The target is the putative ATP-dependent RNA helicase TDRD12 from Bombyx mori.

Target sequence: LSKPKICWSQNKNTVKLKILIAGIEDYKLKIEDRAVAFSANHCDVEYGFKLELYGVVDVNKSRHSNKGQYVLVTMTKLMCRNWLALT

Starting antibody Fv, numbered sequentially along each chain: VH: QVQLVQSGAEVKKPGASVKVSCKAFGYTFTGHTMHWVRQAPGQGLEWVGFINPNEGYTYYAQKFQGRVTMTRDTSISTAYMELSRLRSDDTAVYYCARWEEDYEFGAFDVWGQGTMVTVSS VL: DIQMTQSPSSVSASVGDRVTIACRASQLISSYLNWYQQRPGKAPQLLIYASSSLQSGVPSRFSGSGSGTDFTLTINSLQPEDFATYYCQQDDSNPQTFGGGTKLEIK

Structure prediction before any mutation:
């Protein structure tokens, strides 16, 4: 199971996660209050990971989209403060 | 000065192929994706797809899957779009456009002058 | 695919007028919305990115606003050179999609 490269950023209200896998057509992404899980099949390779998040996110205000060069995950923090790390 | 210069107009018959070039000047060619957008006469803009010139991977709009091929030659900073099995409704101006991204916000900040491709019997 | 709907399809206005052009997305796109100007016979040119950020070199009479699904482009104090077609384009997800365009005619 291959892990794609990821990078992330934040402000006090949101965490943004870029999943650096290009050209995928389908993927599964599940956002839970303290976890995010990703999976995809692309070019006969299975990709996936699960991250236990540093803080708690509001699942109902969180979203994701396929930007072409990456999948962007935008998670709304439950507590408006900076996290020390992603996980 | 950033500039994209495209190859000249083409007239083709149905069933033929066309290959349009787009030469980049004034920036690091491999640092931006190159997109192709077409515009039929009197119509709006339609996205065809992109190539990442650093890695060579491509993403095509579903409508063009199987008929479009995007390539590049990094040694001459040139992107190419080839469209095969041409039909009369492929008649359009084809633009290359550079994708500029400020972290998560991207836009087509520089466009080529366009290449008219006419498909007629 | 995200459908982008522009209105009106055309508008006539006089030099000095304030003109607004609307763009609606078929689903939430946050602020991932760009505006382009296309003068007759020319390639499009970027005006506004990220919904409201003015591209370098674009006159300050242009402004953009909106978030989510509803966006506007505003031209204050219309000038003769603003005769063009204006397109919105979403940057939320592939495939990239454009609005149908709004043709601005100057009386």
């Amino acid at each position: 199971l291959s892990k794609p490269k990821i990078c992330w950023s934040q402000n006090k209200n949101t965490v943004k996660l870029k999943i650096l896998i290009a050209g995928i057509e389908d993927y599964k992404l599940k956002i839970e209050d303290r976890a995010v899980a990703f999976s995809a099949n692309h070019c006969d390779v299975e990709y996936g990971f699960k991250l236990e998040l540093y803080g708690v996110v509001d699942v109902n205000k969180s979203r994701h989209s396929n930007k072409g060069q990456y999948v962007l995950v935008t998670m709304t923090k439950l507590m408006c403060r900076n996290w020390l790390a992603l996980t | 000065q950033v500039q994209l210069v495209q190859s000249g107009a083409e007239v083709k018959k149905p069933g033929a192929s066309v290959k349009v070039s787009c030469k980049a000047f004034g920036y690091t060619f491999t640092g931006h994706t190159m997109h192709w957008v077409r515009q039929a006469p009197g119509q709006g803009l339609e996205w065809v797809g992109f190539i990442n010139p650093n890695e060579g991977y491509t993403y095509y709009a579903q409508k063009f899957q199987g008929r479009v091929t995007m390539t590049r030659d990094t040694s001459i900073s040139t992107a190419y779009m080839e469209l095969s099995r041409l039909r009369s409704d492929d008649t359009a101006v084809y633009y290359c456009a550079r994708w500029e991204e400020d972290y998560e916000f991207g836009a087509f900040d520089v466009w080529g002058q366009g290449t008219m491709v006419t498909v007629s019997s | 695919d995200i459908q982008m709907t522009q209105s009106p399809s055309s508008v006539s206005a006089s030099v000095g007028d304030r003109v607004t052009i609307a763009c609606r997305a078929s689903q939430l796109i946050s602020s991932y919305l760009n505006w382009y100007q296309q003068r007759p016979g020319k390639a499009p040119q970027l005006l506004i990115y990220a919904s409201s950020s003015l591209q370098s070199g674009v006159p300050s009479r242009f402004s953009g606003s909106g978030s989510g699904t509803d966006f506007t482009l505003t031209i204050n104090s219309l000038q003769p050179e603003d005769f063009a077609t204006y397109y919105c384009q979403q940057d939320d997800s592939n495939p990239q999609t454009f609005g149908g365009g709004t043709k601005l005619e100057i009386k």

All structures and binding outcomes below are computed, and none has been measured.

The first variant combines light Leu28 to Tyr with light Asp91 to Trp. Relative to the starting design, our initial incumbent, the pair greatly weakens the predicted association. Light Leu28 only grazes target Arg63, whereas light Asp91 holds target Lys67 through a salt bridge and a backbone hydrogen bond. The variant has no reliable pose to inspect, but putting a bulky, neutral ring in place of the lysine's charge partner is the likelier problem.

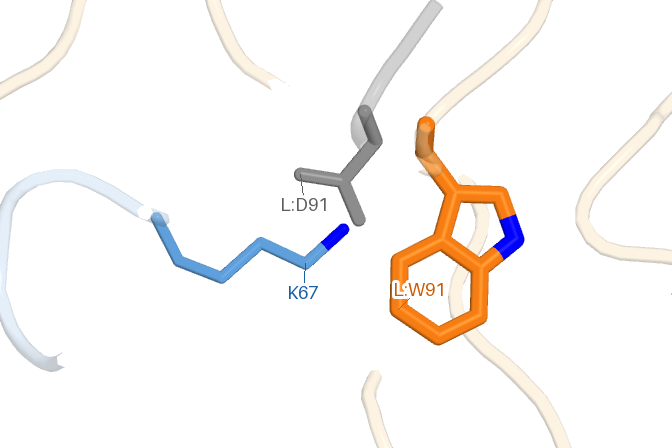
Light Asp91 to Trp beside target Lys67, with the old side chain in gray, the new one in orange and the target in blue. Each close-up shows one of several predicted models, with close polar atoms joined by dashes; the description keeps to bonds found in a majority of the models.

If the binder takes on heavy Phe50 to Trp and heavy Glu104 to Asp, its engagement is expected to be greatly enhanced. The larger ring still lies against target Gly68 and Gln69 and now reaches Ala22 and Gly23. The shorter acid keeps the salt bridge to target Lys16 and the backbone bond to Lys67, and adds packing on Leu72. Elsewhere, the heavy Tyr103 backbone gains a bond to target Tyr70, while heavy Tyr57 leaves target Ala22. A closer fit may explain the gain, though neither mutation is tested alone. This becomes the incumbent.

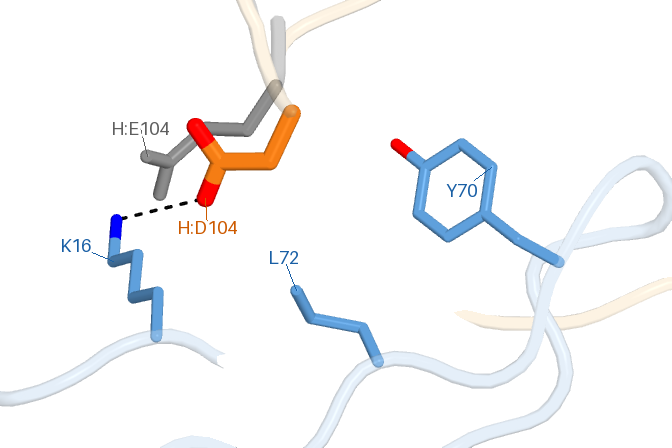
Heavy Glu104 to Asp with target Lys16, Tyr70 and Leu72.

In the presence of heavy Thr33 to Tyr and heavy Trp50 to Thr, modelled binding appears sharply diminished. Both original residues rest on target Gln69, and the tryptophan also covers the nearby alanine and glycines. No dependable pose emerges, so lost coverage and crowding by the tyrosine both remain possible causes.

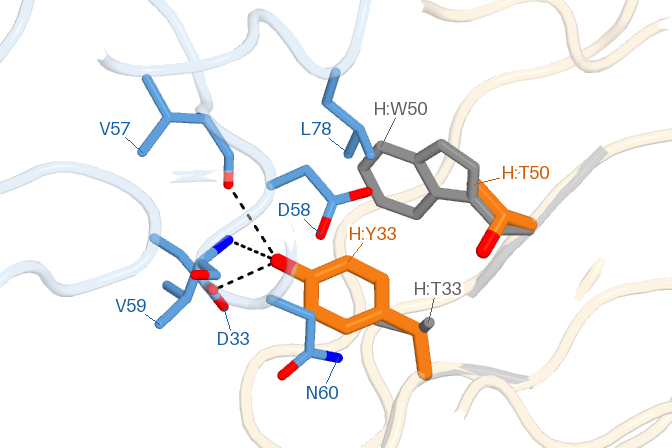
Heavy Thr33 to Tyr and Trp50 to Thr, with the old binder overlaid on the new pose near target Asp33, Val57 through Asn60, and Leu78.

Our model estimates that heavy Tyr59 to Asn with light Asn94 to Glu greatly reduces binding. In the incumbent, heavy Tyr59 lies against target Gly23, while light Asn94 pairs backbone to backbone with target Asn66 and touches Gly68. The variant cannot be placed with confidence. It may miss the aromatic surface, or tolerate an added charge poorly at that loop.

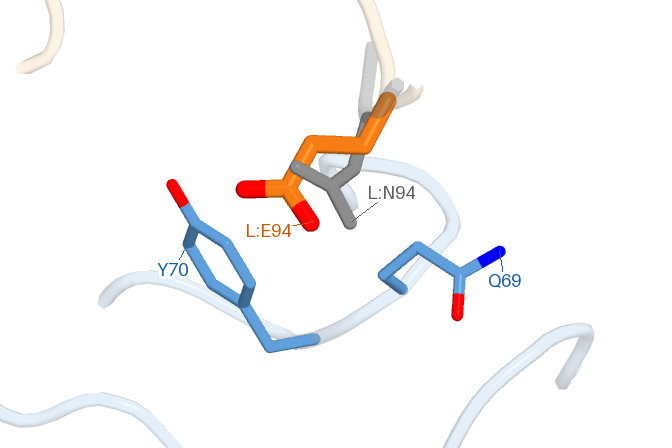
Light Asn94 to Glu, with the old binder overlaid on the new pose near target Gln69 and Tyr70.

Compared with the incumbent, light Tyr32 to His alone severely weakens the computed association. The tyrosine only brushes target Lys16, Arg63, Lys67, Leu72 and Thr74, yet with histidine there is no convincing pose. Such faint contacts do not explain so large a loss. Perhaps the ring supports the neighbouring binder loops.

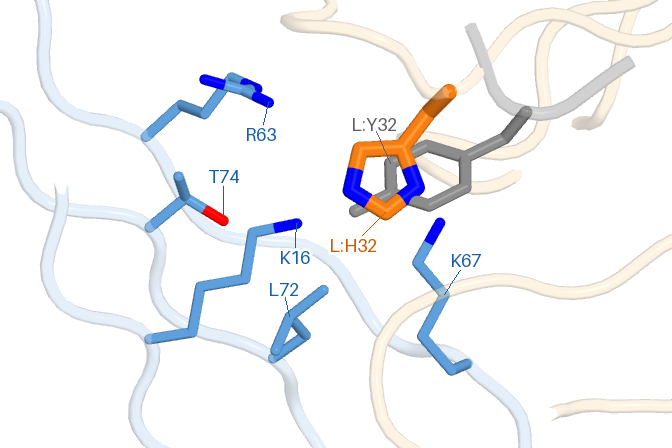
Light Tyr32 to His among target Lys16, Arg63, Lys67, Leu72 and Thr74.

Give the binder heavy Asp104 to Glu and light Asp91 to Ser, and its engagement is predicted to be badly impaired. These aspartates form salt bridges with target Lys16 and Lys67, respectively, and without them the pose is uncertain. Glutamate at heavy 104 already reaches Lys16 in the starting design, so suspicion falls more on the charge lost at light 91, although both may contribute.

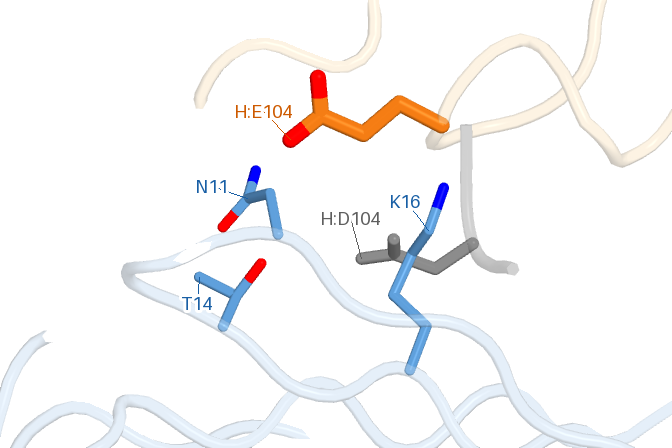
Heavy Asp104 to Glu, with the old binder overlaid on the new pose near target Asn11, Thr14 and Lys16.

With heavy Thr33 to Arg and light Tyr32 to Glu, predicted binding looks much weaker. The threonine packs against target Gln69, and the tyrosine sits near target lysines and Leu72. An acid might seem suited to those lysines, but the variant finds no trustworthy pose. Losing the tyrosine would fit the histidine result, though the arginine could also be at fault.

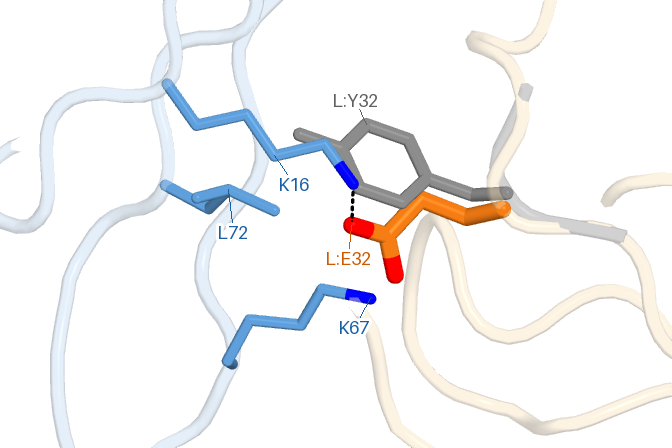
Light Tyr32 to Glu, with the old binder overlaid on the new pose near target Lys16, Lys67 and Leu72.

The model estimates that heavy Thr33 to Trp with light Leu28 to Asp boosts binding. Heavy Trp33 spans target Ala22 as well as Gln69. Light Asp28 keeps the backbone bond that leucine makes to target Arg63 in the incumbent, and its charge may suit that arginine, though no salt bridge appears. Heavy Tyr59 gains a hydrogen bond to target Glu25 and light Asp92 gains one to target Ser65, while target Gln69 loses its contacts with heavy Trp50 and Asn52. Both mutations carry forward.

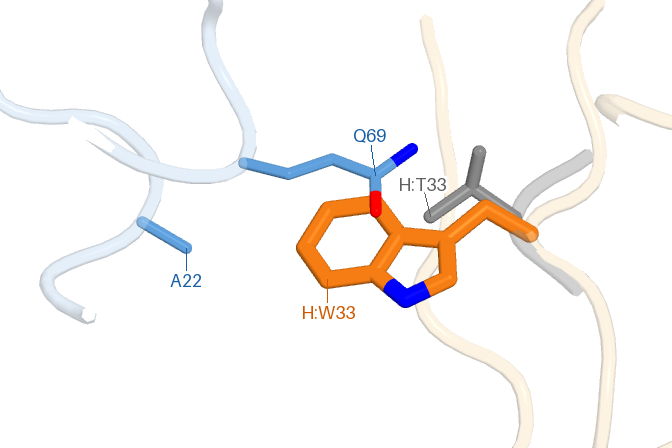
Heavy Thr33 to Trp with target Ala22 and Gln69.

Relative to this new incumbent, heavy Trp50 to Ser, heavy Tyr103 to Trp and light Ser93 to Thr slightly weaken the predicted association. Heavy Ser50 gives up the packing on target Ala22 and Gly23, although heavy Tyr57 and Tyr59 pick up contacts on that loop. Heavy Trp103 trades hydrogen bonds to target Ser9 for broader packing across the strands, and light 93 stays marginal. Gains and losses may nearly cancel, but the incumbent stays.

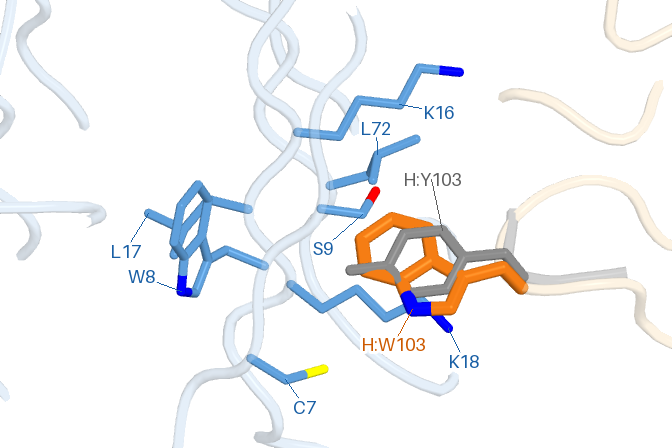
Heavy Tyr103 to Trp against target Cys7 through Ser9, Lys16 through Lys18, and Leu72.

If heavy Trp99 to Met is the only mutation, engagement is expected to suffer greatly. The tryptophan makes just glancing contact with target Gln69, which hardly accounts for the lack of a reliable pose with methionine. One possibility is that a rigid ring helps shape the heavy CDR3 loop.

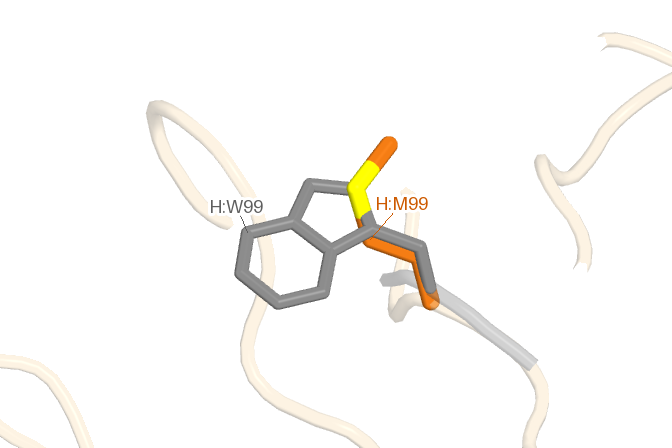
Heavy Trp99 to Met, with the old binder overlaid on the new pose and no target residue close enough to draw.

In the presence of heavy Glu101 to Asp, Tyr103 to Asn and Asp104 to Gln, computed binding appears greatly diminished. In the incumbent, heavy Glu101 engages target Lys18 and Tyr70, heavy Tyr103 lies on target Ser9 and Lys18, and heavy Asp104 pairs with target Lys16. The variant shortens one acid, removes a ring and neutralizes another acid. Its pose is unresolved, and any of these could be responsible.

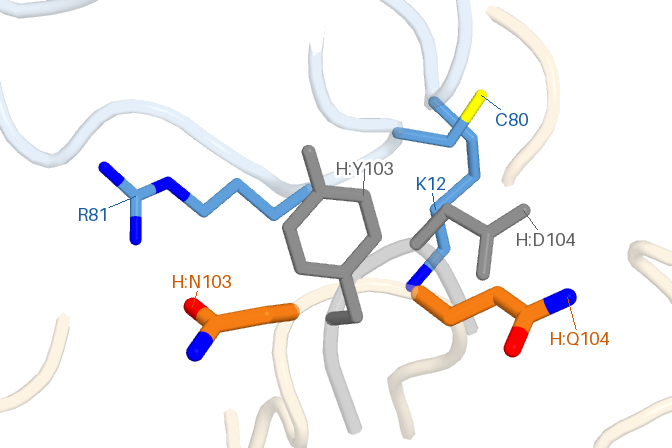
Heavy Tyr103 to Asn and Asp104 to Gln, with the old binder overlaid on the new pose near target Lys12, Cys80 and Arg81.

By our model's estimate, heavy Tyr103 to Trp, light Ser30 to Ala and light Asn94 to Thr boost binding slightly. Heavy Trp103 loses the hydrogen bonds to target Ser9 but keeps its backbone bonds to Lys18 and Tyr70, and extends its packing to Cys7, Trp8 and Lys16. Light Thr94 retains the backbone pairing with target Asn66 and now also packs against it, while light 30 still only skims target Arg63. The added packing plausibly supplies the small gain, and this variant becomes the incumbent.

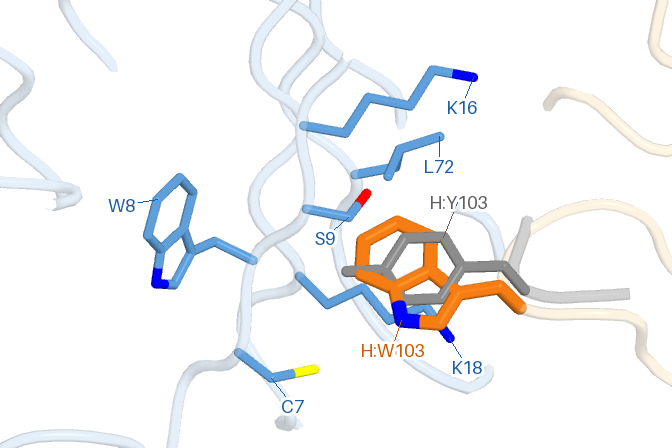
Heavy Tyr103 to Trp with target Cys7, Trp8, Ser9, Lys16, Lys18 and Leu72.

Against that incumbent, heavy Trp33 to His with light Asp92 to Ser weakens the modelled association. The histidine hydrogen bonds to target Gln69 but no longer reaches Ala22, and heavy Trp50 shifts from target Ala22 and Gly23 to Gln69. Light Ser92 keeps the backbone bond to target Ser65 but loses the side-chain bond there and the salt bridge to Arg63. Either set of losses could outweigh the new contacts.

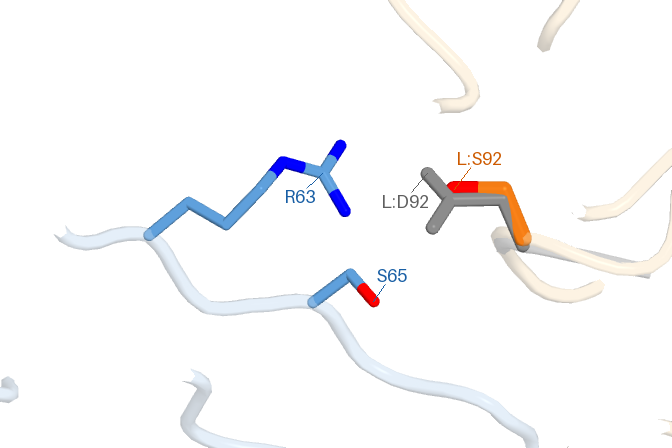
Light Asp92 to Ser beside target Arg63 and Ser65.

If the binder takes on heavy Trp99 to His and light Ser93 to His, its engagement is predicted to be impaired. Heavy His99 preserves the hydrogen bond that the tryptophan now makes to target Gln69, and light His93 turns a faint contact with target Ser65 into packing, so the local contacts do not explain the drop. The cost may be indirect: despite gains around target Gly68 and Gln69, heavy Trp50 leaves target Ala22, and heavy Tyr59 loses its packing on target Gly23 and its bond to Glu25.

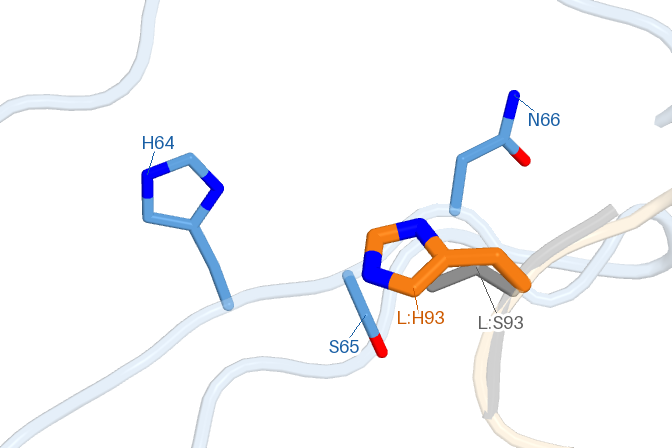
Light Ser93 to His beside target His64, Ser65 and Asn66.

The best design overall is therefore the standing incumbent, with heavy Trp33, Trp50, Trp103 and Asp104 and light Asp28, Ala30 and Thr94. It has a confidently modelled interface and is predicted to bind far better than the start.

Its sequence: VH: QVQLVQSGAEVKKPGASVKVSCKAFGYTFTGHWMHWVRQAPGQGLEWVGWINPNEGYTYYAQKFQGRVTMTRDTSISTAYMELSRLRSDDTAVYYCARWEEDWDFGAFDVWGQGTMVTVSS VL: DIQMTQSPSSVSASVGDRVTIACRASQDIASYLNWYQQRPGKAPQLLIYASSSLQSGVPSRFSGSGSGTDFTLTINSLQPEDFATYYCQQDDSTPQTFGGGTKLEIK

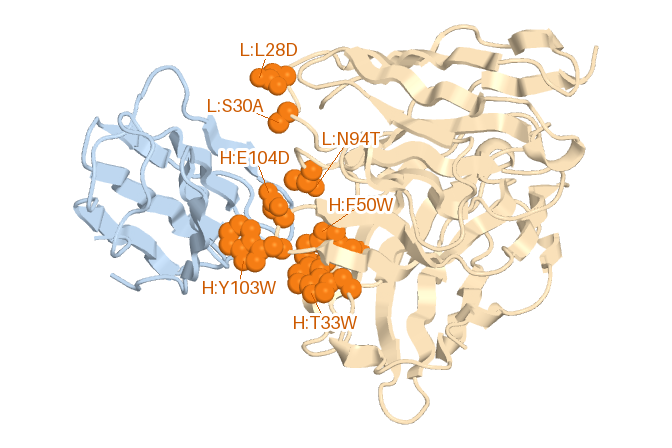
The final complex, with the target in pale blue, the binder in pale orange and side chains that differ from the start as orange spheres.

For this target, the predictions favor acids facing its basic residues: aspartate at heavy 104 for Lys16, at light 91 for Lys67 and at light 92 for Arg63. They also favor broad aromatics, which can lie close against small residues and exposed backbone. Heavy Trp33, Trp50 and Tyr59 cover the target loop around Ala22 and Gly23, and tryptophan or tyrosine at heavy 103 covers the strands near target Ser9 and Lys18. Heavy Glu101 bonds to target Tyr70, and a compact, neutral residue at light 94 suits the backbone pairing with target Asn66.

Most of these preferences are inferred from combined mutations. The clearest single-mutation evidence favors keeping light Tyr32 and heavy Trp99, however modest their contacts look. The predictions argue against replacing those rings, neutralizing the interface aspartates or uncovering the target's Ala22 loop.